Designing a minibinder for a Verrucomicrobiota PIN domain

The surface this binder covers is a largely nonpolar helix face, together with the loop and strand that follow it and the end of a neighbouring helix. It belongs to a PIN domain-containing protein from Verrucomicrobiota, and the 93-residue minibinder lays two helices across it. Every structure and binding outcome here comes from prediction rather than measurement.

The target sequence is: MATYLADTNLLLRLADPASPQHPIATQALAGLLARSDEVYLTPQNFIEFWAVATRPVNANGFGWTSERTAKEVAELQERFPLLPDSPEIFTRWQELVKQLPIHGKRVHDARLVAVSQAHAMEHLITFNTSDFVAFGSVVSLIDPHSLVNAPGE

The starting binder is: KKEEKKEEKKDDKDDKKDKDKEKEKKELKKQIETLMAQLERMKKNLPNSPPDRRKRRMHFIPWLKEILEGYMKKEEDFKFEEFFKKIEKDEKD

Co-folded model of the target and the binder:
């Protein structure tokens, strides 16, 4: 059994059937769970999911109401185990941002890496592995495409 | 022309549309077959799973069935009810 922390973009693709990445996200997740691997979420995932879900469609959000978003978040909480926040996450985050030139939005990626370290997750699964390149020596990054059988070339 | 104004004729728009449909149908069929296999494996593993994992899979499986149902509605060759009867008959060794 291998353990995966999800980046929020995996959840966003799972929640958006119109996305071209929805089938990849679905197959990757279902395949992991079918072999008894486990995918974990953390409070950061829910906060980021809510922000995108309630953002207007013309600003690249889902345009959902708060009532719909709450229902979908409740479903996520029933499907996935939660890794809680802790003081250790902040300490590890500080070490990451001091050791690496992490700027702007990348501080949120650093926090997800810190969660992975604090809870000893084996992998971080994300569609945006390029955003995590600075962390490649301290976290195992998994692209959902690598978990599905793409039609051969 | 003619005597009927309001008439409609089914036009042939065959070649281009047929090729695009066939490619989409093949990809959708592959997606259906993959998810069916993953769902079957998930159900097979439930008896040996810890109680808390089993509970979470019981919430995940209906969601995956809804996705699969949506795919199968687009591809009328698959027998949605036969597959789900097989899955739901579930464990009786």

The binder's first helix runs along target residues P23 to R35. Its second helix sets F60, W63, L64 and I67 against the same face, while R53, R56, R57 and H59 reach the target's E38 and the stretch from E78 to P81. Each design is compared with the current lead, initially the starting binder.

How does the R41Y variant bind compared with the current lead? It is predicted to bind more weakly. In the binder's first helix, R41 hydrogen-bonds to the backbone of target A34 and rests against A34 and R35. Tyrosine keeps only the packing on A34. A neutral, rigid ring seems a poor substitute for arginine's flexible, charged reach.

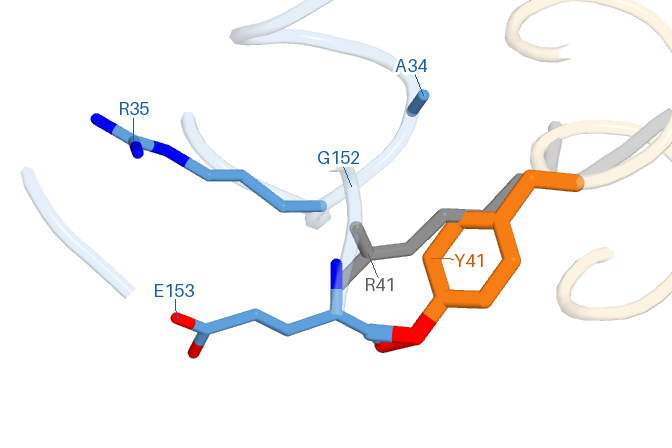
R41Y near target A34 and R35, with the old side chain in gray, the new one in orange and target residues in blue. In every panel, a dashed line is a polar contact in that particular model; the text goes by what most predictions agree on, which may be fewer bonds.

Would K5L boost affinity for the target? No, predicted affinity stays about level. Position 5 lies early in the binder's first helix, where neither lysine nor leucine makes a lasting contact with the target.

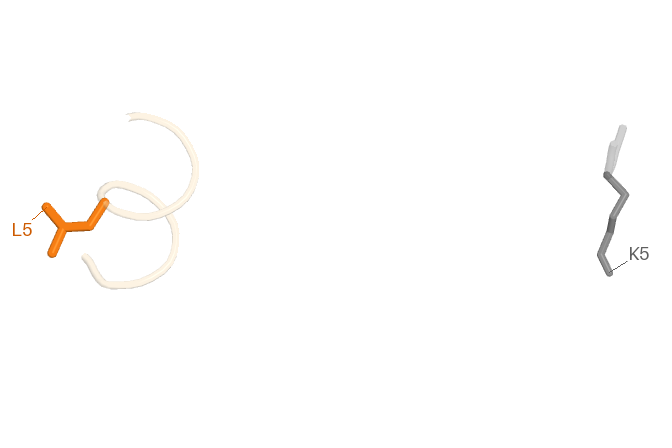
K5L, with the old binder laid onto the new pose and no target residue close enough to draw.

What does R57Y do to binding? The prediction is that it impairs it. R57, in the binder's second helix, lies against target L33, hydrogen-bonds to the D37 backbone and forms a salt bridge with E38. Tyrosine still meets L33 and bonds to its backbone, but gives up D37 and E38. Binder R53 picks up target S36, which apparently cannot make up for those polar links.

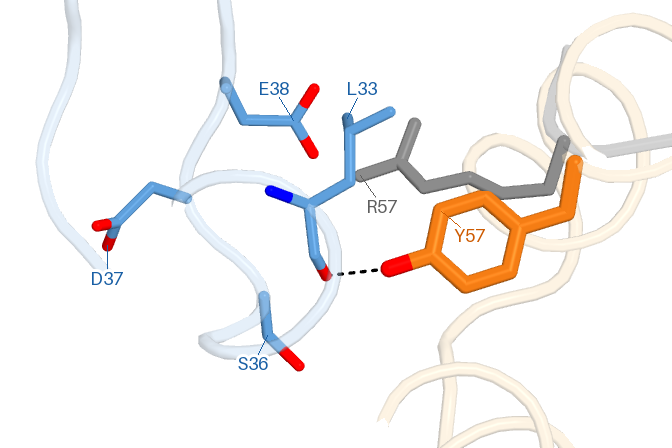
R57Y beside target L33, S36, D37 and E38.

What is N45Y likely to do to binding? It is expected to diminish it. N45, late in the binder's first helix, hydrogen-bonds to the backbone of target A34. Tyrosine only grazes that residue, and binder R41 loses its own bond to A34 and its contact with R35. Backbone carbonyls at a helix end often lack partners, and a small amide probably serves them better than a bulky ring.

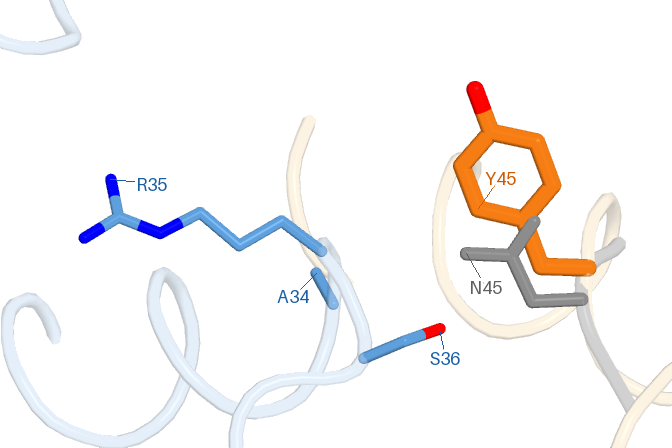
N45Y beside target A34, R35 and S36.

Does the M42L variant hold on to the target more tightly? In the model, yes. Methionine at this first-helix position touches target A30, L33 and A34. Leucine keeps only L33 and A34, and binder F60 loses touch with target R79, so the contacts do not explain the gain. Leucine favours helices and has less flexibility to lose on binding, which may suit this nonpolar patch. M42L becomes the current lead.

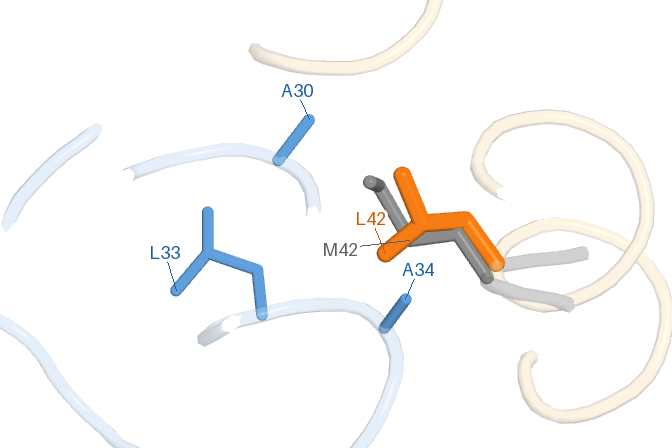
M42L against target A30, L33 and A34.

Is complex formation favoured or disfavoured by R41H? It is computed to be disfavoured. In the current lead, binder R41 simply packs against target A34, and histidine scarcely reaches it. Being shorter and mostly uncharged, histidine may lack both the length and the charge this position prefers.

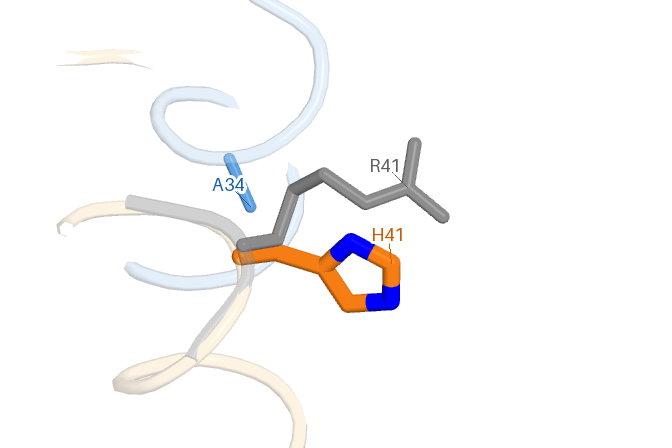
R41H next to target A34.

How does the R56E variant compare with the current lead? It is predicted to bind far more weakly. Here R56, in the binder's second helix, hydrogen-bonds to the backbone of target Q77 and F80 while lying along R79, F80 and P81. Glutamate preserves the packing but cannot donate hydrogen bonds to backbone carbonyls. Binder H59 also loses its bond to target E78, and new contacts from binder R53 to target E38 and Y40 do not appear to compensate.

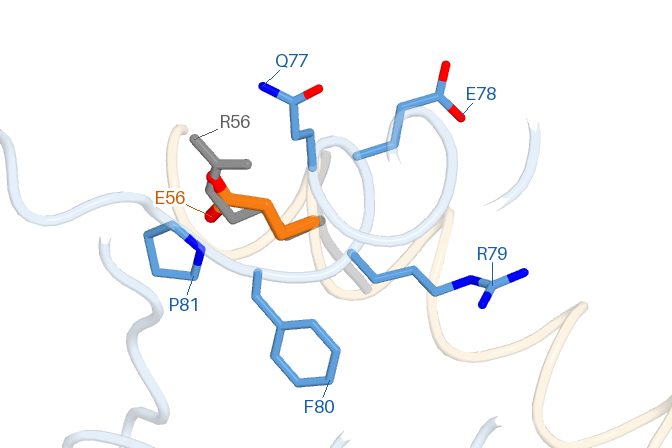
R56E beside the target stretch from Q77 to P81.

Would R41K raise affinity? No, computed affinity is about unchanged. Lysine rests on target A34 just as the binder's arginine does. Both are long, flexible and positive, which suggests that these shared features matter more than arginine's particular tip. The current lead keeps R41.

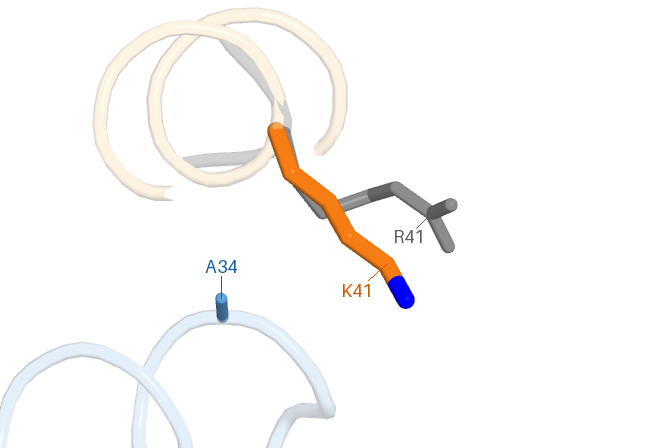
R41K next to target A34.

What is the effect of Q31E on binding? Essentially none is predicted. Q31, in the binder's first helix, leans on target P23, and the similarly sized glutamate does the same. A negative charge seems tolerated here but brings no new interaction, and the mutation is not kept.

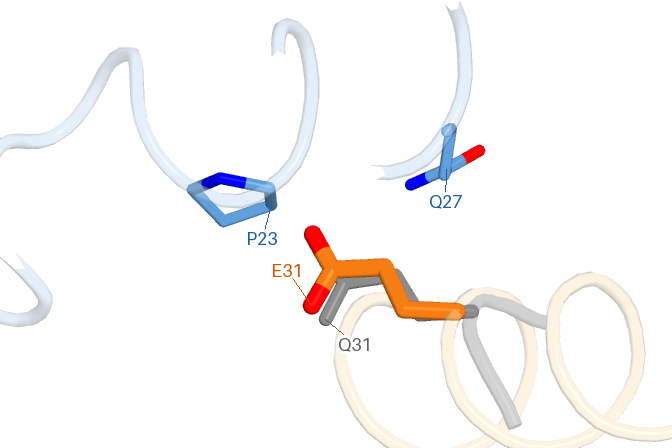
Q31E near target P23 and Q27.

What is R41Q likely to do? It is expected to diminish binding sharply. The binder's arginine reaches target A34, whereas glutamine holds no lasting contact with the target. Binder F60 regains target R79, to no evident benefit. As with tyrosine and histidine, giving up a long, positive side chain is the plausible cost, though the contacts alone do not explain its size.

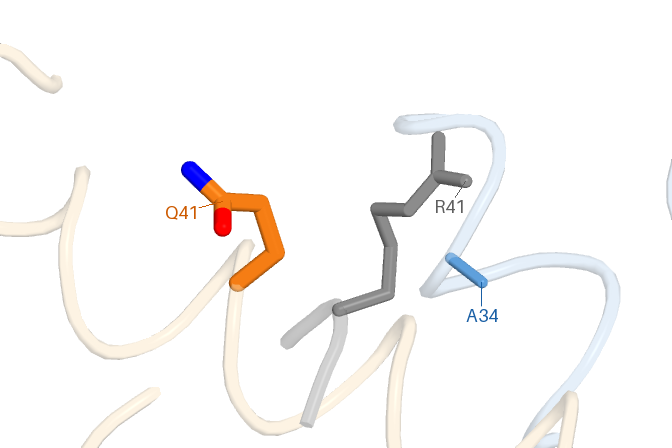
R41Q near target A34.

Does the R56L variant grip the target more tightly? Seemingly not; its predicted grip is far looser. No reliable bound arrangement emerges, so leucine's contacts cannot be described. Chemically, it has no way to replace the hydrogen bonds from binder R56 to the backbone of target Q77 and F80, which may account for the loss.

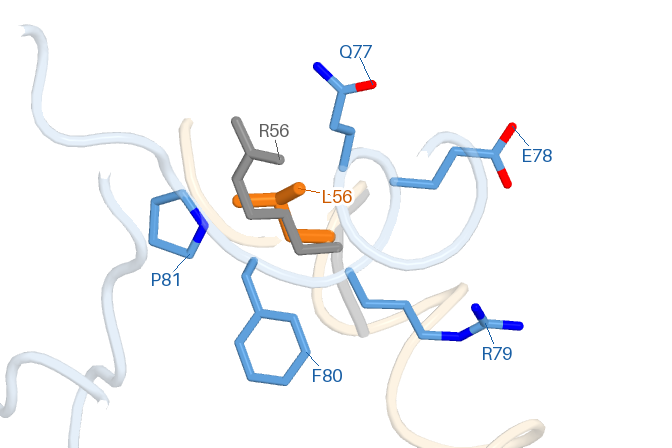
R56L with target residues Q77 to P81.

Does R53E favour or disfavour complex formation? Neither, by prediction. R53, in the binder's second helix, forms a salt bridge with target E38, while glutamate only brushes S36 and E38. Reversing the charge might look costly, but binder R56 now pairs with E38, perhaps covering the loss. The current lead keeps R53.

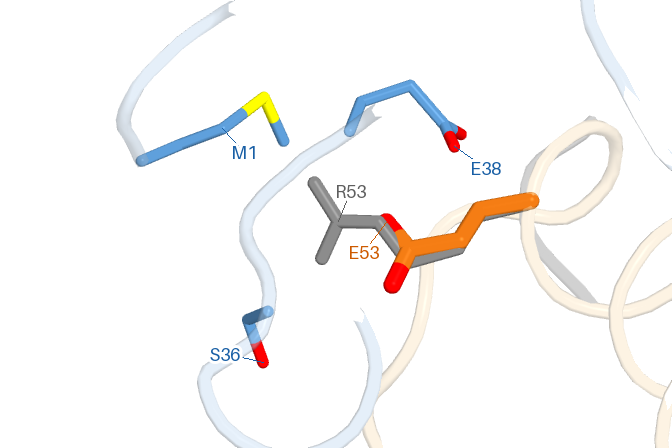
R53E near target M1, S36 and E38.

How does the Q31D variant bind relative to the current lead? It is predicted to bind more tightly. The binder's glutamine packs on target P23, whereas aspartate hydrogen-bonds to target Q27. Binder Y71 also comes to rest against target H22. Since glutamate carries the same charge and made no real difference, aspartate's shorter reach probably places the carboxylate where Q27 can use it. Q31D joins M42L in the current lead.

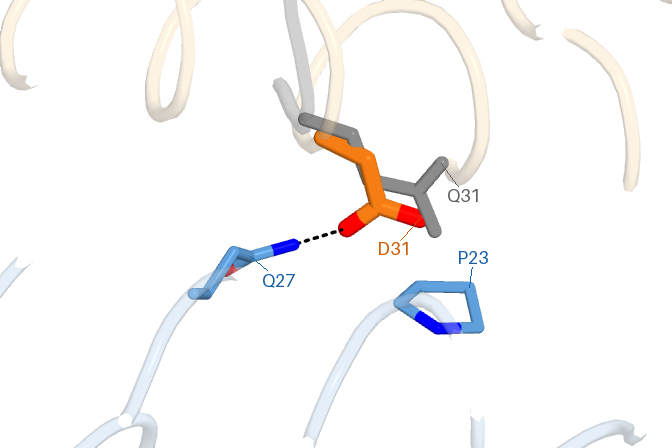
Q31D near target P23 and Q27.

Would R53F boost affinity? No, modelled affinity goes down. Phenylalanine trades the binder's salt bridge with target E38 for packing against M1 and E38. Binder R56 also loses its backbone bonds to target Q77 and F80. Because glutamate was tolerated at position 53, the trouble is more likely the bulky ring and its disturbance of R56 than the missing positive charge.

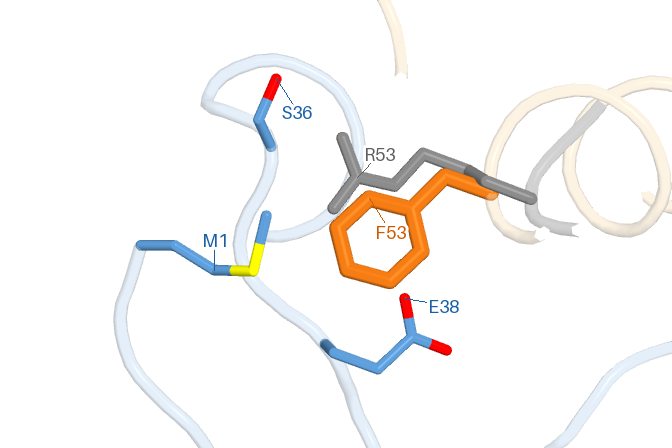
R53F beside target M1, S36 and E38.

What does R56L do to binding now that D31 is present? It is predicted to impair it severely. Leucine packs against target L33, R79, F80 and P81, but arginine's bonds to the Q77 and F80 backbone are gone. So are the hydrogen bonds from binder R41 to target A34 and from binder H59 to target E78. As with glutamate, packing alone appears insufficient here.

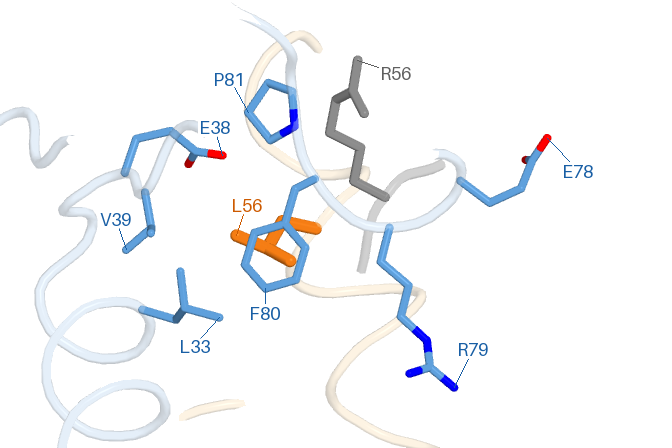
R56L among target L33, E38, V39 and E78 to P81.

What is K30H likely to do to binding? Little or nothing, the model suggests. K30, in the binder's first helix, has no stable target contact. Histidine touches target P151, near the end of the chain and outside the main site, but this seems to add little. The mutation is not kept.

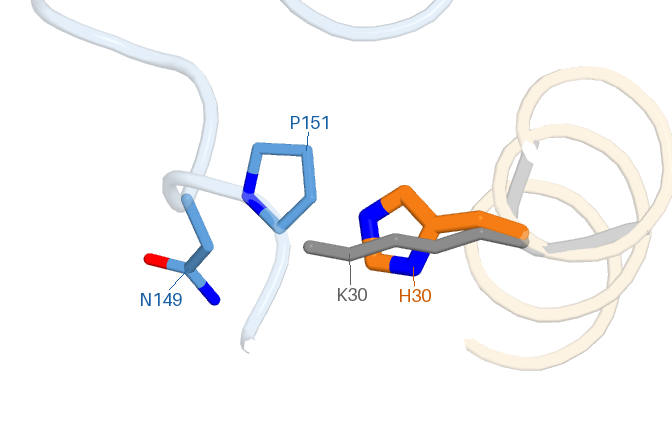
K30H near target N149 and P151.

Does K5L tighten the hold of the current lead, with its D31 and L42? Seemingly not; the predicted grip stays similar. Once again, neither lysine nor leucine at binder position 5 engages the target, and K5 stays.

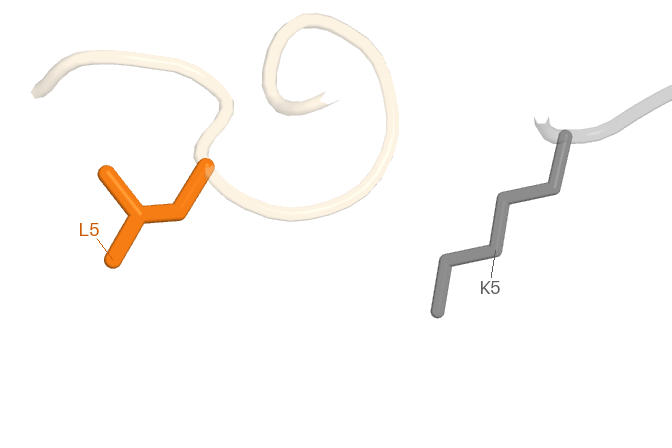
K5L with the old binder overlaid on the new pose and no target residue near enough to show.

Is complex formation favoured or disfavoured by H59F? It is computed to be strongly disfavoured. H59, in the binder's second helix, both packs against target E78 and hydrogen-bonds to it. Phenylalanine keeps the packing but offers the carboxylate no donor. Binder F60 also gains target R79 and F80 while losing A30, and binder L35 leaves target Q27. The ring's polar nitrogen probably helps hold the binder in position.

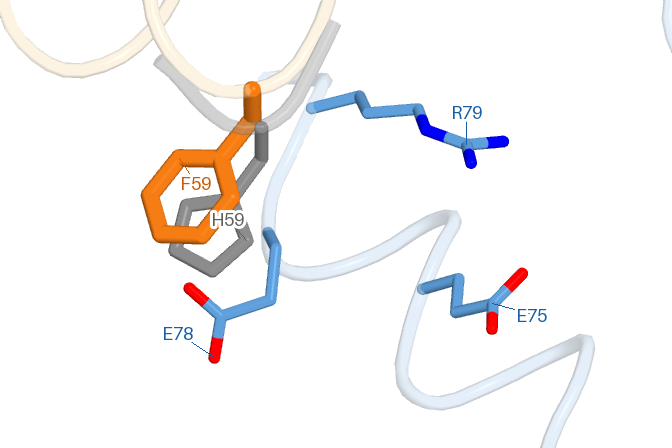
H59F beside target E75, E78 and R79.

The best design overall carries Q31D + M42L. It is predicted to bind better than the starting binder, and its interface is modelled with confidence.

Its sequence is: KKEEKKEEKKDDKDDKKDKDKEKEKKELKKDIETLMAQLERLKKNLPNSPPDRRKRRMHFIPWLKEILEGYMKKEEDFKFEEFFKKIEKDEKD

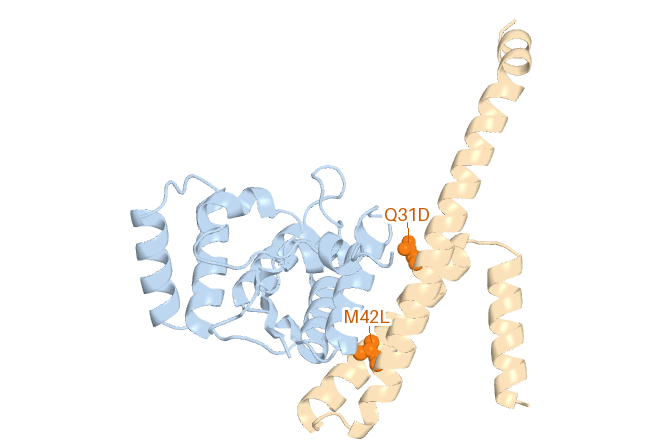
The final complex, with the target in pale blue, the binder in pale orange and the side chains that differ from the start as orange spheres.

The predictions favour a nonpolar centre with well-placed polar groups around it. Binder L35, L42, F60, W63, L64 and I67 cover the target's helix face, with leucine preferred to methionine at 42; the others were not varied. At one end, a short aspartate at binder position 31 bonds to target Q27, while binder Y71 meets target H22.

Elsewhere the predictions favour hydrogen-bond donors on the binder: arginine at 56 for the backbone of target Q77 and F80, histidine at 59 for E78, arginine at 57 for E38, and asparagine at 45 for the A34 backbone. Position 41 does best with a long, positive side chain, either arginine or lysine. Position 53 tolerates either charge, and the mutations tried at 5 and 30 make little difference.

The predictions argue against aromatic replacements at binder positions 41, 45, 53, 57 and 59, glutamine at 41, and leucine or glutamate at 56. On this surface, keeping a side chain in contact is not expected to make up for losing its polar bonds.